# Shaping a minibinder against a DUF6508 protein

The site on this DUF6508 domain-containing protein from Evansella posed a mixed chemical problem. Its helices and loops placed aromatic rings beside charged and hydroxyl-bearing side chains, so a binder had to cover nonpolar surface without leaving polar groups stranded.

Target sequence: MKNIKEVISYLKYFEDEYRTFYHWDPHERSSEGNIKLSYPKYDDRLNCFINAIYKSGLLMDDYAAHYKGGFTGLTPEKISAADIKELRGMLTFIIRAERFSEGSWAHAAKDKLFYYILKRLNELYKKKK

Starting 63-residue minibinder: MSAFARFLRRIRAQLPPEDAAEFSLHEPYALEQQNPGSMYRYIRKQKDPDIRQRLLDVWREYQ

The two are predicted to dock like this:
Amino acid sequence: MKNIKEVISYLKYFEDEYRTFYHWDPHERSSEGNIKLSYPKYDDRLNCFINAIYKSGLLMDDYAAHYKGGFTGLTPEKISAADIKELRGMLTFIIRAERFSEGSWAHAAKDKLFYYILKRLNELYKKKK
Amino acid sequence: MSAFARFLRRIRAQLPPEDAAEFSLHEPYALEQQNPGSMYRYIRKQKDPDIRQRLLDVWREYQ
């Protein structure tokens, strides 16, 4: 596990309730079956955060063994009570969700999910001492 | 069973076991309702060309 302090440093970024995390980018569109598709263009800092997460070792291949609650289970109460394995499972679930629905990272940021996860991570990191 | 639910079952049936389990974990029925087109983009991003083509065939039949 490395660069945890860098990941936690994003708390201030996610705390800002007026921040825009993405916009839909019409740069590339795919039309099949009359469906017009667009892709999110994420804020550069959000992309940096995601890269920091990938490099941190926080993600886990077996995340389903530690968290099965979906998005509906990601409440402030559940996140604030998570141990490190469950918290990593929650984080991995969110990161993987982008593969199934593009824009998931920005919605998680807007709903404060990354904020609550980082807040809890910081608490657990401090207690490790 | 709705035609969309049958479509999702057909998609799942083409996936390797680990991918099928993850597919179910992310509740694709709800995700497509919230973000139309997400299943098409999921299909297009499959790295295995044989799996990708089988999924595209399922998608076209659903259309």
């Amino acid at each position: 596990m490395k660069n945890i302090k860098e990941v936690i440093s994003y708390l201030k970024y996610f705390e800002d309730e007026y921040r825009t995390f993405y916009h839909w980018d019409p740069h590339e569109r795919s039309s099949e079956g009359n469906i017009k598709l667009s892709y999110p263009k994420y804020d550069d800092r959000l992309n940096c955060f995601i890269n920091a997460i990938y490099k941190s070792g926080l993600l886990m291949d077996d995340y389903a063994a530690h968290y099965k609650g979906g998005f509906t289970g990601l409440t402030p109460e559940k996140i604030s009570a998570a141990d490190i394995k469950e918290l990593r499972g929650m984080l991995t679930f969110i990161i993987r969700a982008e593969r199934f629905s593009e824009g998931s990272w920005a919605h998680a940021a807007k709903d404060k999910l990354f904020y609550y996860i980082l807040k809890r991570l910081n608490e657990l990191y401090k207690k490790k001492k | 069973m709705s035609a969309f639910a049958r479509f999702l079952r057909r998609i799942r049936a083409q996936l390797p076991p680990e991918d099928a389990a993850e597919f179910s974990l992310h509740e694709p029925y709800a995700l497509e309702q919230q973000n139309p087109g997400s299943m098409y983009r999921y299909i297009r991003k499959q790295k295995d060309p044989d799996i990708r083509q089988r999924l595209l065939d399922v998608w076209r039949e659903y259309q």

All structures and binding outcomes here were computed, and none was measured. Each trial made one mutation in the parent, meaning the best binder so far.

## Trial 1: Glu22Ala

Glu22Ala shortened a helix 2 residue that hydrogen-bonded to target Tyr63, lay against Tyr63 and Phe100, and formed a salt bridge with Arg96. It was predicted to impair binding severely and was discarded. No reliable complex emerged, probably because a methyl group could replace neither polar interaction.

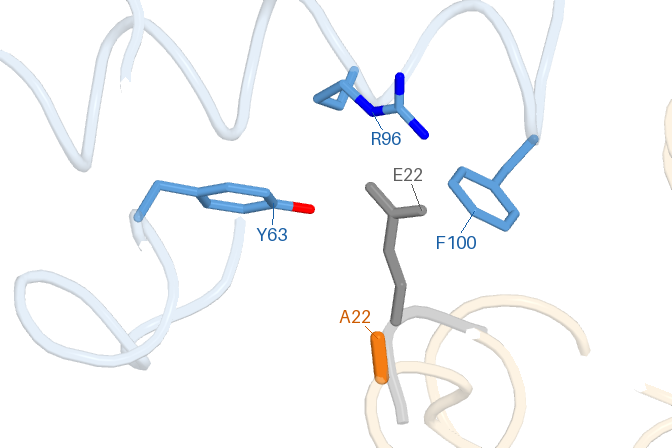
Glu22Ala overlaid on the parent's pose, with the old side chain gray, the new one orange, and target Tyr63, Arg96 and Phe100 blue. The close-ups each come from a single predicted structure, whose polar contacts are dashed; the text goes by what most predictions agree on, which may be fewer bonds.

## Trial 2: Tyr42Ile

In helix 3, Tyr42Ile replaced a ring that rested on target Phe100. The variant was expected to be a much weaker binder and was dropped. Its placement became uncertain, suggesting that a branched aliphatic group was a poor substitute for a flat aromatic face.

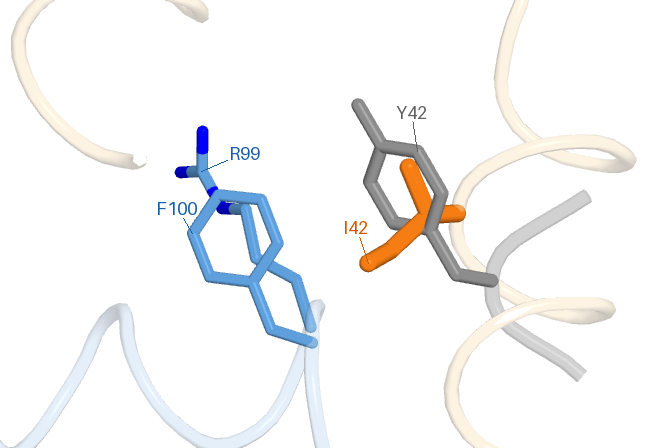
Tyr42Ile with target Arg99 and Phe100.

## Trial 3: Arg41Asn

Arg41Asn removed a helix 3 arginine that touched target Leu37, Tyr39 and Glu102 and made a salt bridge with the last. Predicted binding was essentially unchanged, so the parent stayed. Asparagine hydrogen-bonded to Glu102, which may have offset the lost charge pairing.

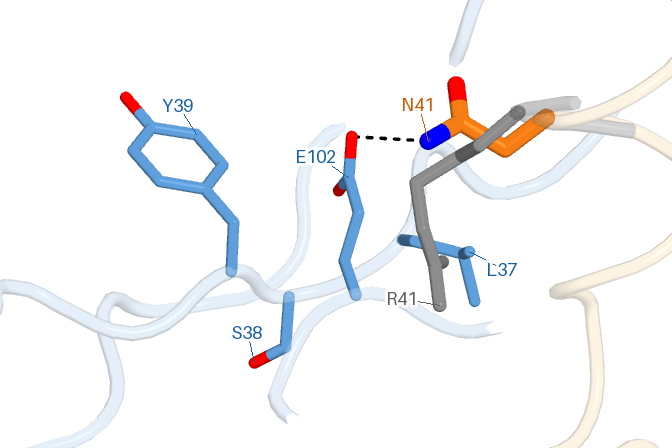
Arg41Asn among target Leu37, Ser38, Tyr39 and Glu102.

## Trial 4: Leu25Ile

Leu25Ile altered a helix 2 side chain nestled against target Tyr63, Ala64 and Phe93. A large loss of binding was predicted, and leucine was kept. The variant could not be docked with confidence. Isoleucine matches leucine in size but branches nearer the backbone, so shape probably mattered.

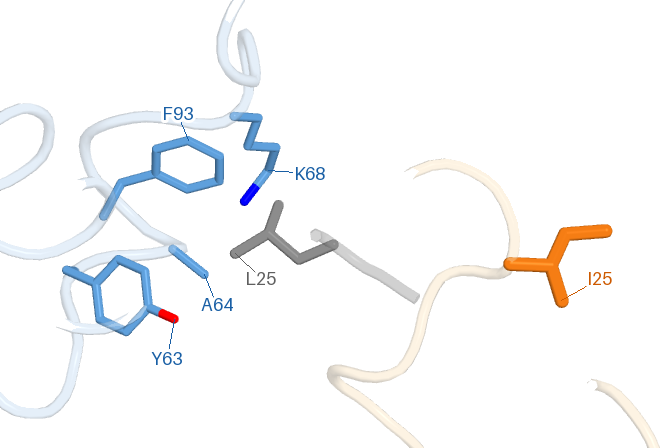
Leu25Ile superimposed on the parent's pose beside target Tyr63, Ala64, Lys68 and Phe93.

## Trial 5: Met39Ile

Met39Ile changed a helix 3 residue that only grazed target Phe100. The variant was expected to bind about as well as the parent and was not adopted. Isoleucine made no persistent target contact, so methionine's glancing touch had apparently contributed little.

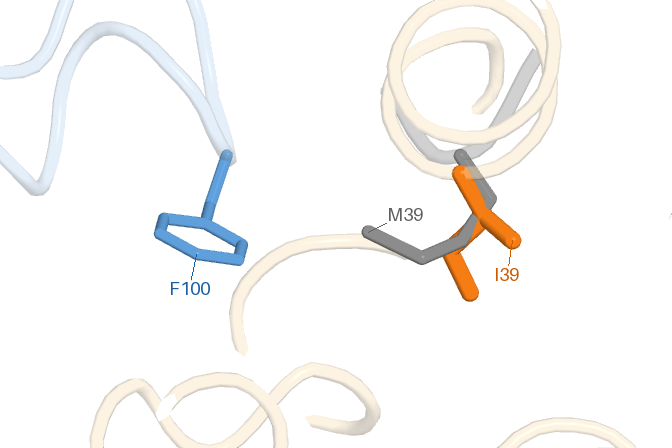
Met39Ile near target Phe100.

## Trial 6: Leu25Phe

Leu25Phe put a ring where leucine met target Tyr63, Ala64 and Phe93. This was predicted to impair binding greatly and was rejected. No dependable binding geometry was found. Together with the isoleucine result, this suggested that the patch needed leucine's particular contour as well as its hydrophobicity.

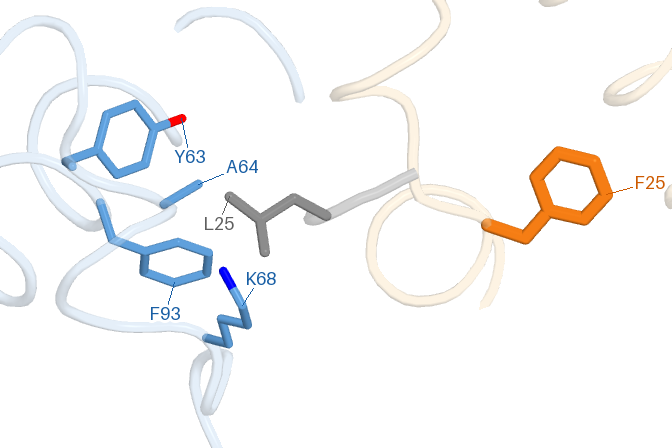
Leu25Phe laid over the parent's pose, with target Tyr63, Ala64, Lys68 and Phe93.

## Trial 7: Tyr42Trp

Tyr42Trp enlarged the binder ring lying against target Phe100. Binding was predicted to hold steady, and the parent was retained. Tryptophan preserved the Phe100 contact, while binder Tyr40 gained one with target Ile35. An aromatic face thus seemed more important at position 42 than tyrosine's hydroxyl.

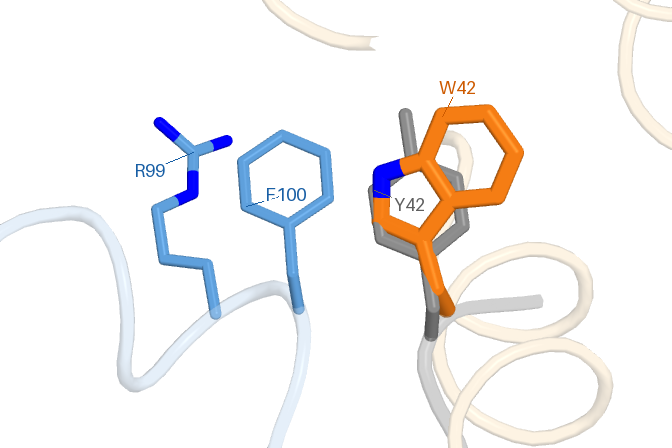
Tyr42Trp beside target Arg99 and Phe100.

## Trial 8: Gln34Lys

Gln34Lys added a positive charge at a loop position with no lasting target contact. The variant was expected to be a stronger binder and became the parent. Lysine made no steady contact either. Elsewhere, binder Ser38 gained a hydrogen bond to target Ser101, and binder Arg41 lost its close packing against target Glu102. The benefit was presumably indirect, and these shifts did not establish its cause.

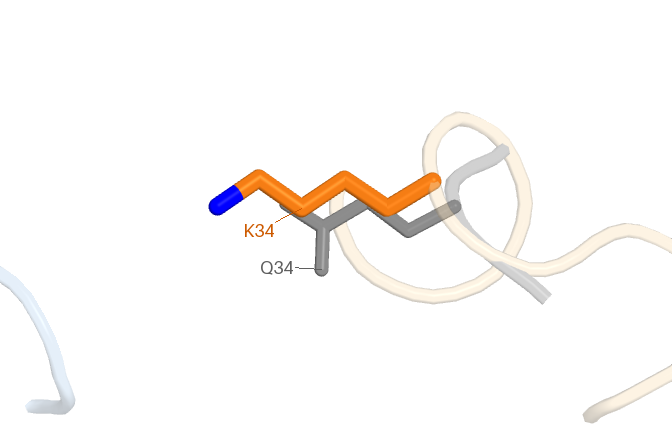
Gln34Lys, with no target residue close enough to draw.

## Trial 9: Glu22Met

Glu22Met substituted a long, uncharged chain for the glutamate that engaged target Tyr63, Arg96 and Phe100. Predicted binding fell sharply, and the mutation was set aside. The complex was no longer well defined. Methionine offered reach and nonpolar surface, so the missing carboxylate was the likely problem.

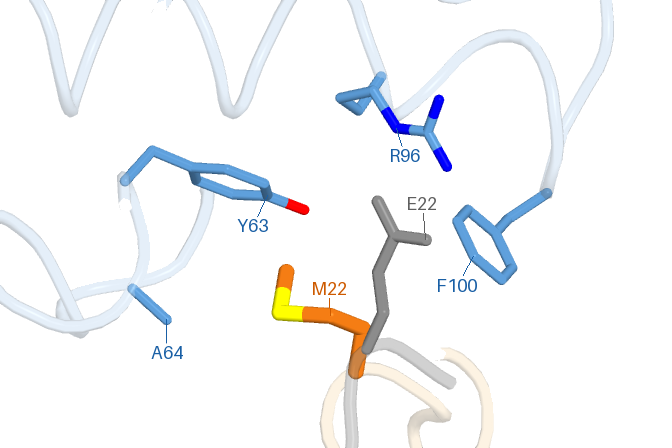
Glu22Met overlaid on the parent's pose among target Tyr63, Ala64, Arg96 and Phe100.

## Trial 10: Phe23Gln

Phe23Gln exchanged a helix 2 ring that contacted target Phe100 for a polar amide. A far weaker binder was expected, so phenylalanine stayed. The variant had no trustworthy placement, plausibly because glutamine covered the target's nonpolar ring poorly.

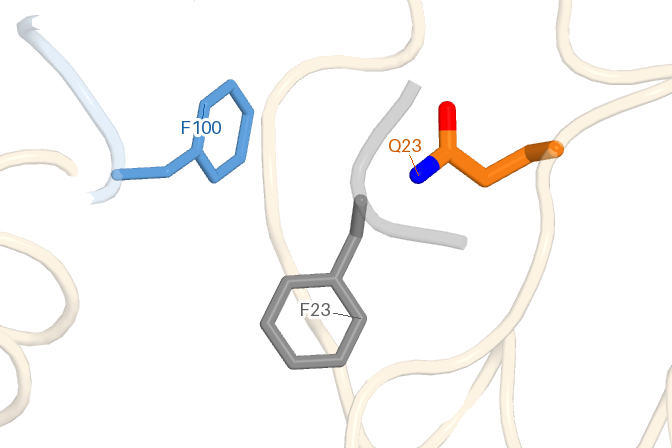
Phe23Gln superimposed on the parent's pose next to target Phe100.

## Trial 11: Glu22His

Glu22His placed an imidazole where glutamate bonded to target Tyr63 and Arg96 and touched Phe100. It was predicted to impair binding drastically and was discarded. No convincing complex formed in the model. Histidine can hydrogen-bond but, like alanine and methionine, lacks a negative charge to pair with Arg96, which may explain the shared result.

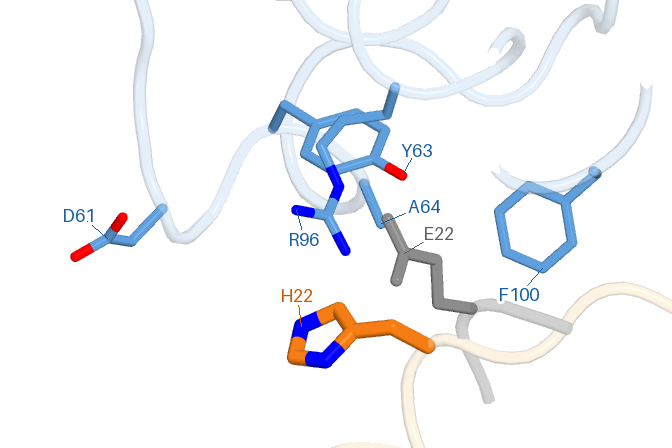
Glu22His laid over the parent's pose, with target Asp61, Tyr63, Ala64, Arg96 and Phe100.

## Trial 12: Tyr42Glu

Tyr42Glu replaced the ring against target Phe100 with an acidic side chain. The variant was expected to bind far more weakly and was dropped. Its position on the target was unresolved, consistent with a need for aromatic surface here.

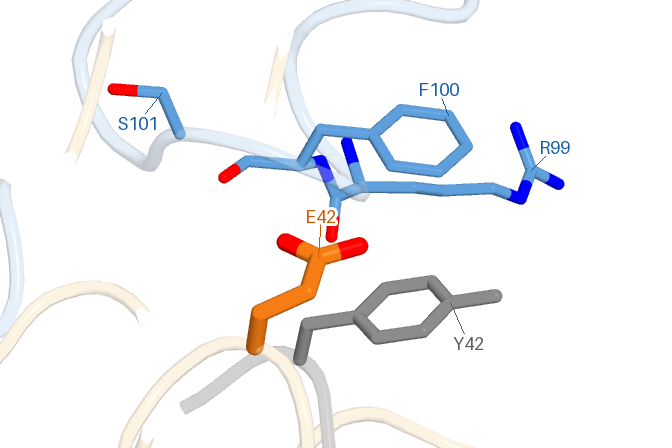
Tyr42Glu overlaid on the parent's pose beside target Arg99, Phe100 and Ser101.

## Trial 13: Lys45Arg

Lys45Arg changed a helix 3 lysine that hydrogen-bonded to the backbone of target Arg99 and paired with Glu102. The mutation was predicted to impair binding and was not kept. Arginine lay against Glu102 and preserved the salt bridge, but the backbone bond vanished, as did the bond from binder Ser38 to target Ser101. The broader guanidinium group perhaps fitted this polar network less well.

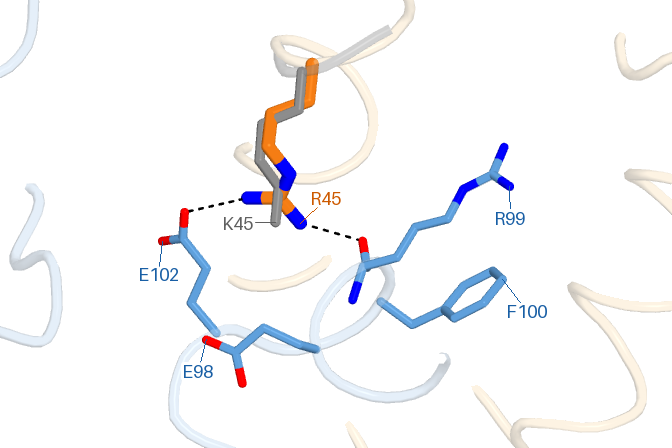
Lys45Arg with target Glu98, Arg99, Phe100 and Glu102.

## Trial 14: Gln14Ala

Gln14Ala trimmed a helix 1 residue that had no sustained target contact. It was predicted to improve binding greatly, and the variant became the parent. Alanine also stayed clear of the target, but helix 2 contacts rearranged. Binder Tyr29 now met target Phe71, Ser101 and His107, while binder Leu25 left target Phe93 and binder Leu31 left target Phe100 and Ser101. Alanine favors helices and may have adjusted the binder's fold, although the contacts did not reveal how.

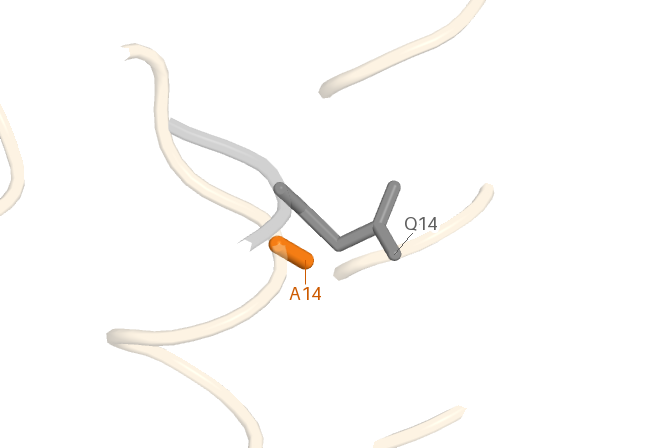
Gln14Ala, with no target residue near enough to be shown.

## Trial 15: Ala30Ile

Ala30Ile enlarged a helix 2 residue that just brushed target Phe100. A stronger binder was expected, and this became the new parent. Isoleucine settled against Phe100, probably filling space that alanine had left open. Binder Leu25 also reached target Lys68, and binder Ser38 hydrogen-bonded to target Glu102. Contacts from binder Met39 to target Phe100 and from binder Tyr40 to target Leu37 were lost.

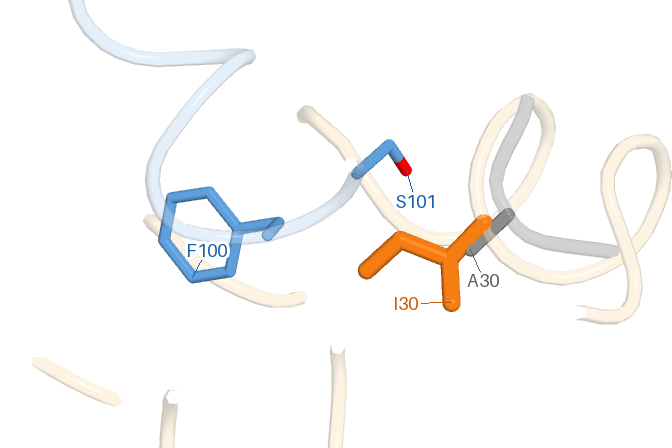
Ala30Ile beside target Phe100 and Ser101.

## Trial 16: Tyr40Trp

Tyr40Trp widened a helix 3 ring that leaned on target Glu32. Binding was predicted to suffer badly, so tyrosine remained. Tryptophan contacted target Ile35 instead, and binder Leu25, Tyr29 and Ser38 lost their respective links to target Lys68, His107 and Glu102. Such scattered losses suggested that the bulkier ring had shifted the binder.

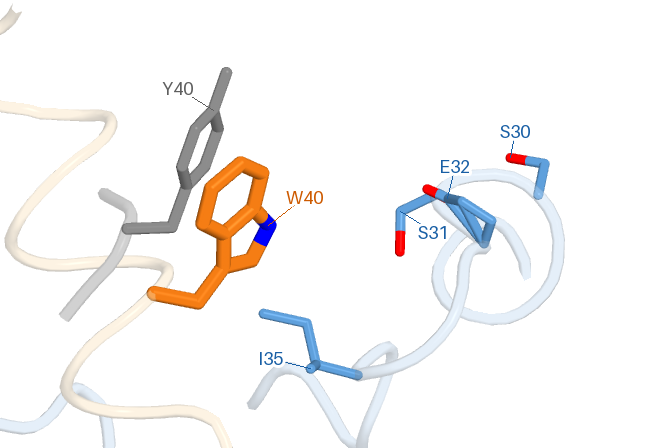
Tyr40Trp among target Ser30, Ser31, Glu32 and Ile35.

## Trial 17: Ile30Leu

Ile30Leu moved the branch point of the side chain resting on target Phe100. The variant was expected to be a much weaker binder and was rejected. Leucine touched both Phe100 and Ser101, and binder Lys45 regained a salt bridge with target Glu102. However, binder Ser38 lost its hydrogen bond to that glutamate, and binder Arg41 lost its bond to the backbone of target Ser38. Leucine's shape may have disturbed the seating of helix 3.

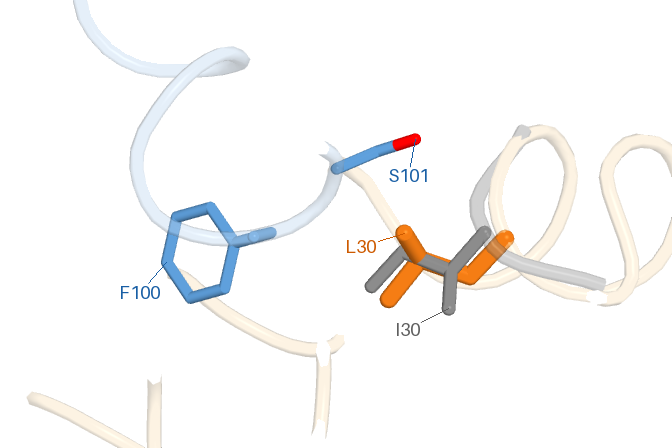
Ile30Leu with target Phe100 and Ser101.

## Trial 18: Tyr42Glu

Tyr42Glu was applied to the current parent, in which the tyrosine contacted target Arg99 as well as Phe100. It was again predicted to impair binding severely and was discarded. This time glutamate kept both contacts and formed a salt bridge with Arg99, as did binder Asp19 and Glu22. Binder Tyr29 gained a hydrogen bond to target His107, while binder Leu25 lost target Lys68 and binder Ser38 lost its bond to target Glu102. The added charge pairs apparently could not compensate for the missing ring.

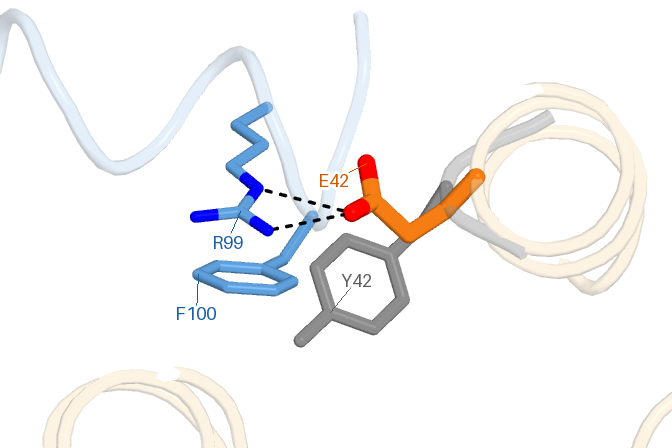
Tyr42Glu next to target Arg99 and Phe100.

## What the target wants from a binder

The best design carried Gln14Ala, Ala30Ile and Gln34Lys. It had a confidently modelled interface and was expected to be a much stronger binder than the starting design.

Final sequence: MSAFARFLRRIRAALPPEDAAEFSLHEPYILEQKNPGSMYRYIRKQKDPDIRQRLLDVWREYQ

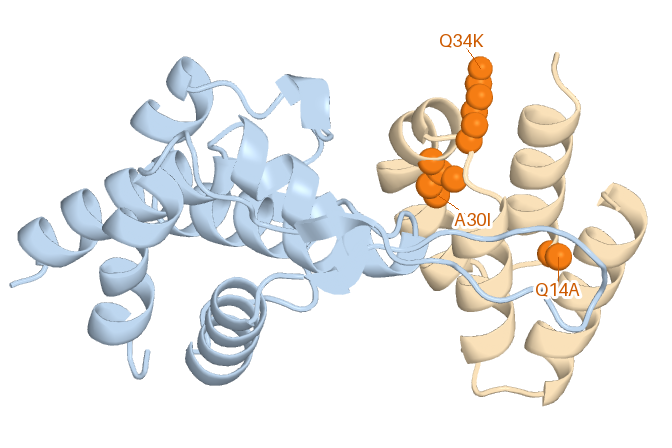
The final complex, with the target pale blue, the binder pale orange, and side chains differing from the start as orange spheres.

The predictions favored nonpolar cover around target Phe100, supplied by the binder's phenylalanine at 23, isoleucine at 30, and tyrosine or tryptophan at 42. They also favored glutamate at binder position 22 for target Tyr63 and Arg96, and leucine at 25 for the neighboring hydrophobic patch. Binder His26 and Tyr29 made broad contacts as well, although neither was varied.

In helix 3, tyrosine was preferred to tryptophan at 40 and lysine to arginine at 45, whereas positions 39 and 41 each tolerated the substitution tried. Away from the interface, alanine at 14 and lysine at 34 improved predicted binding.

The predictions argued against removing the charge at 22 or the rings at 23 and 42, even in exchange for new salt bridges. They also warned against treating leucine and isoleucine as interchangeable, since position 25 favored the former and position 30 the latter.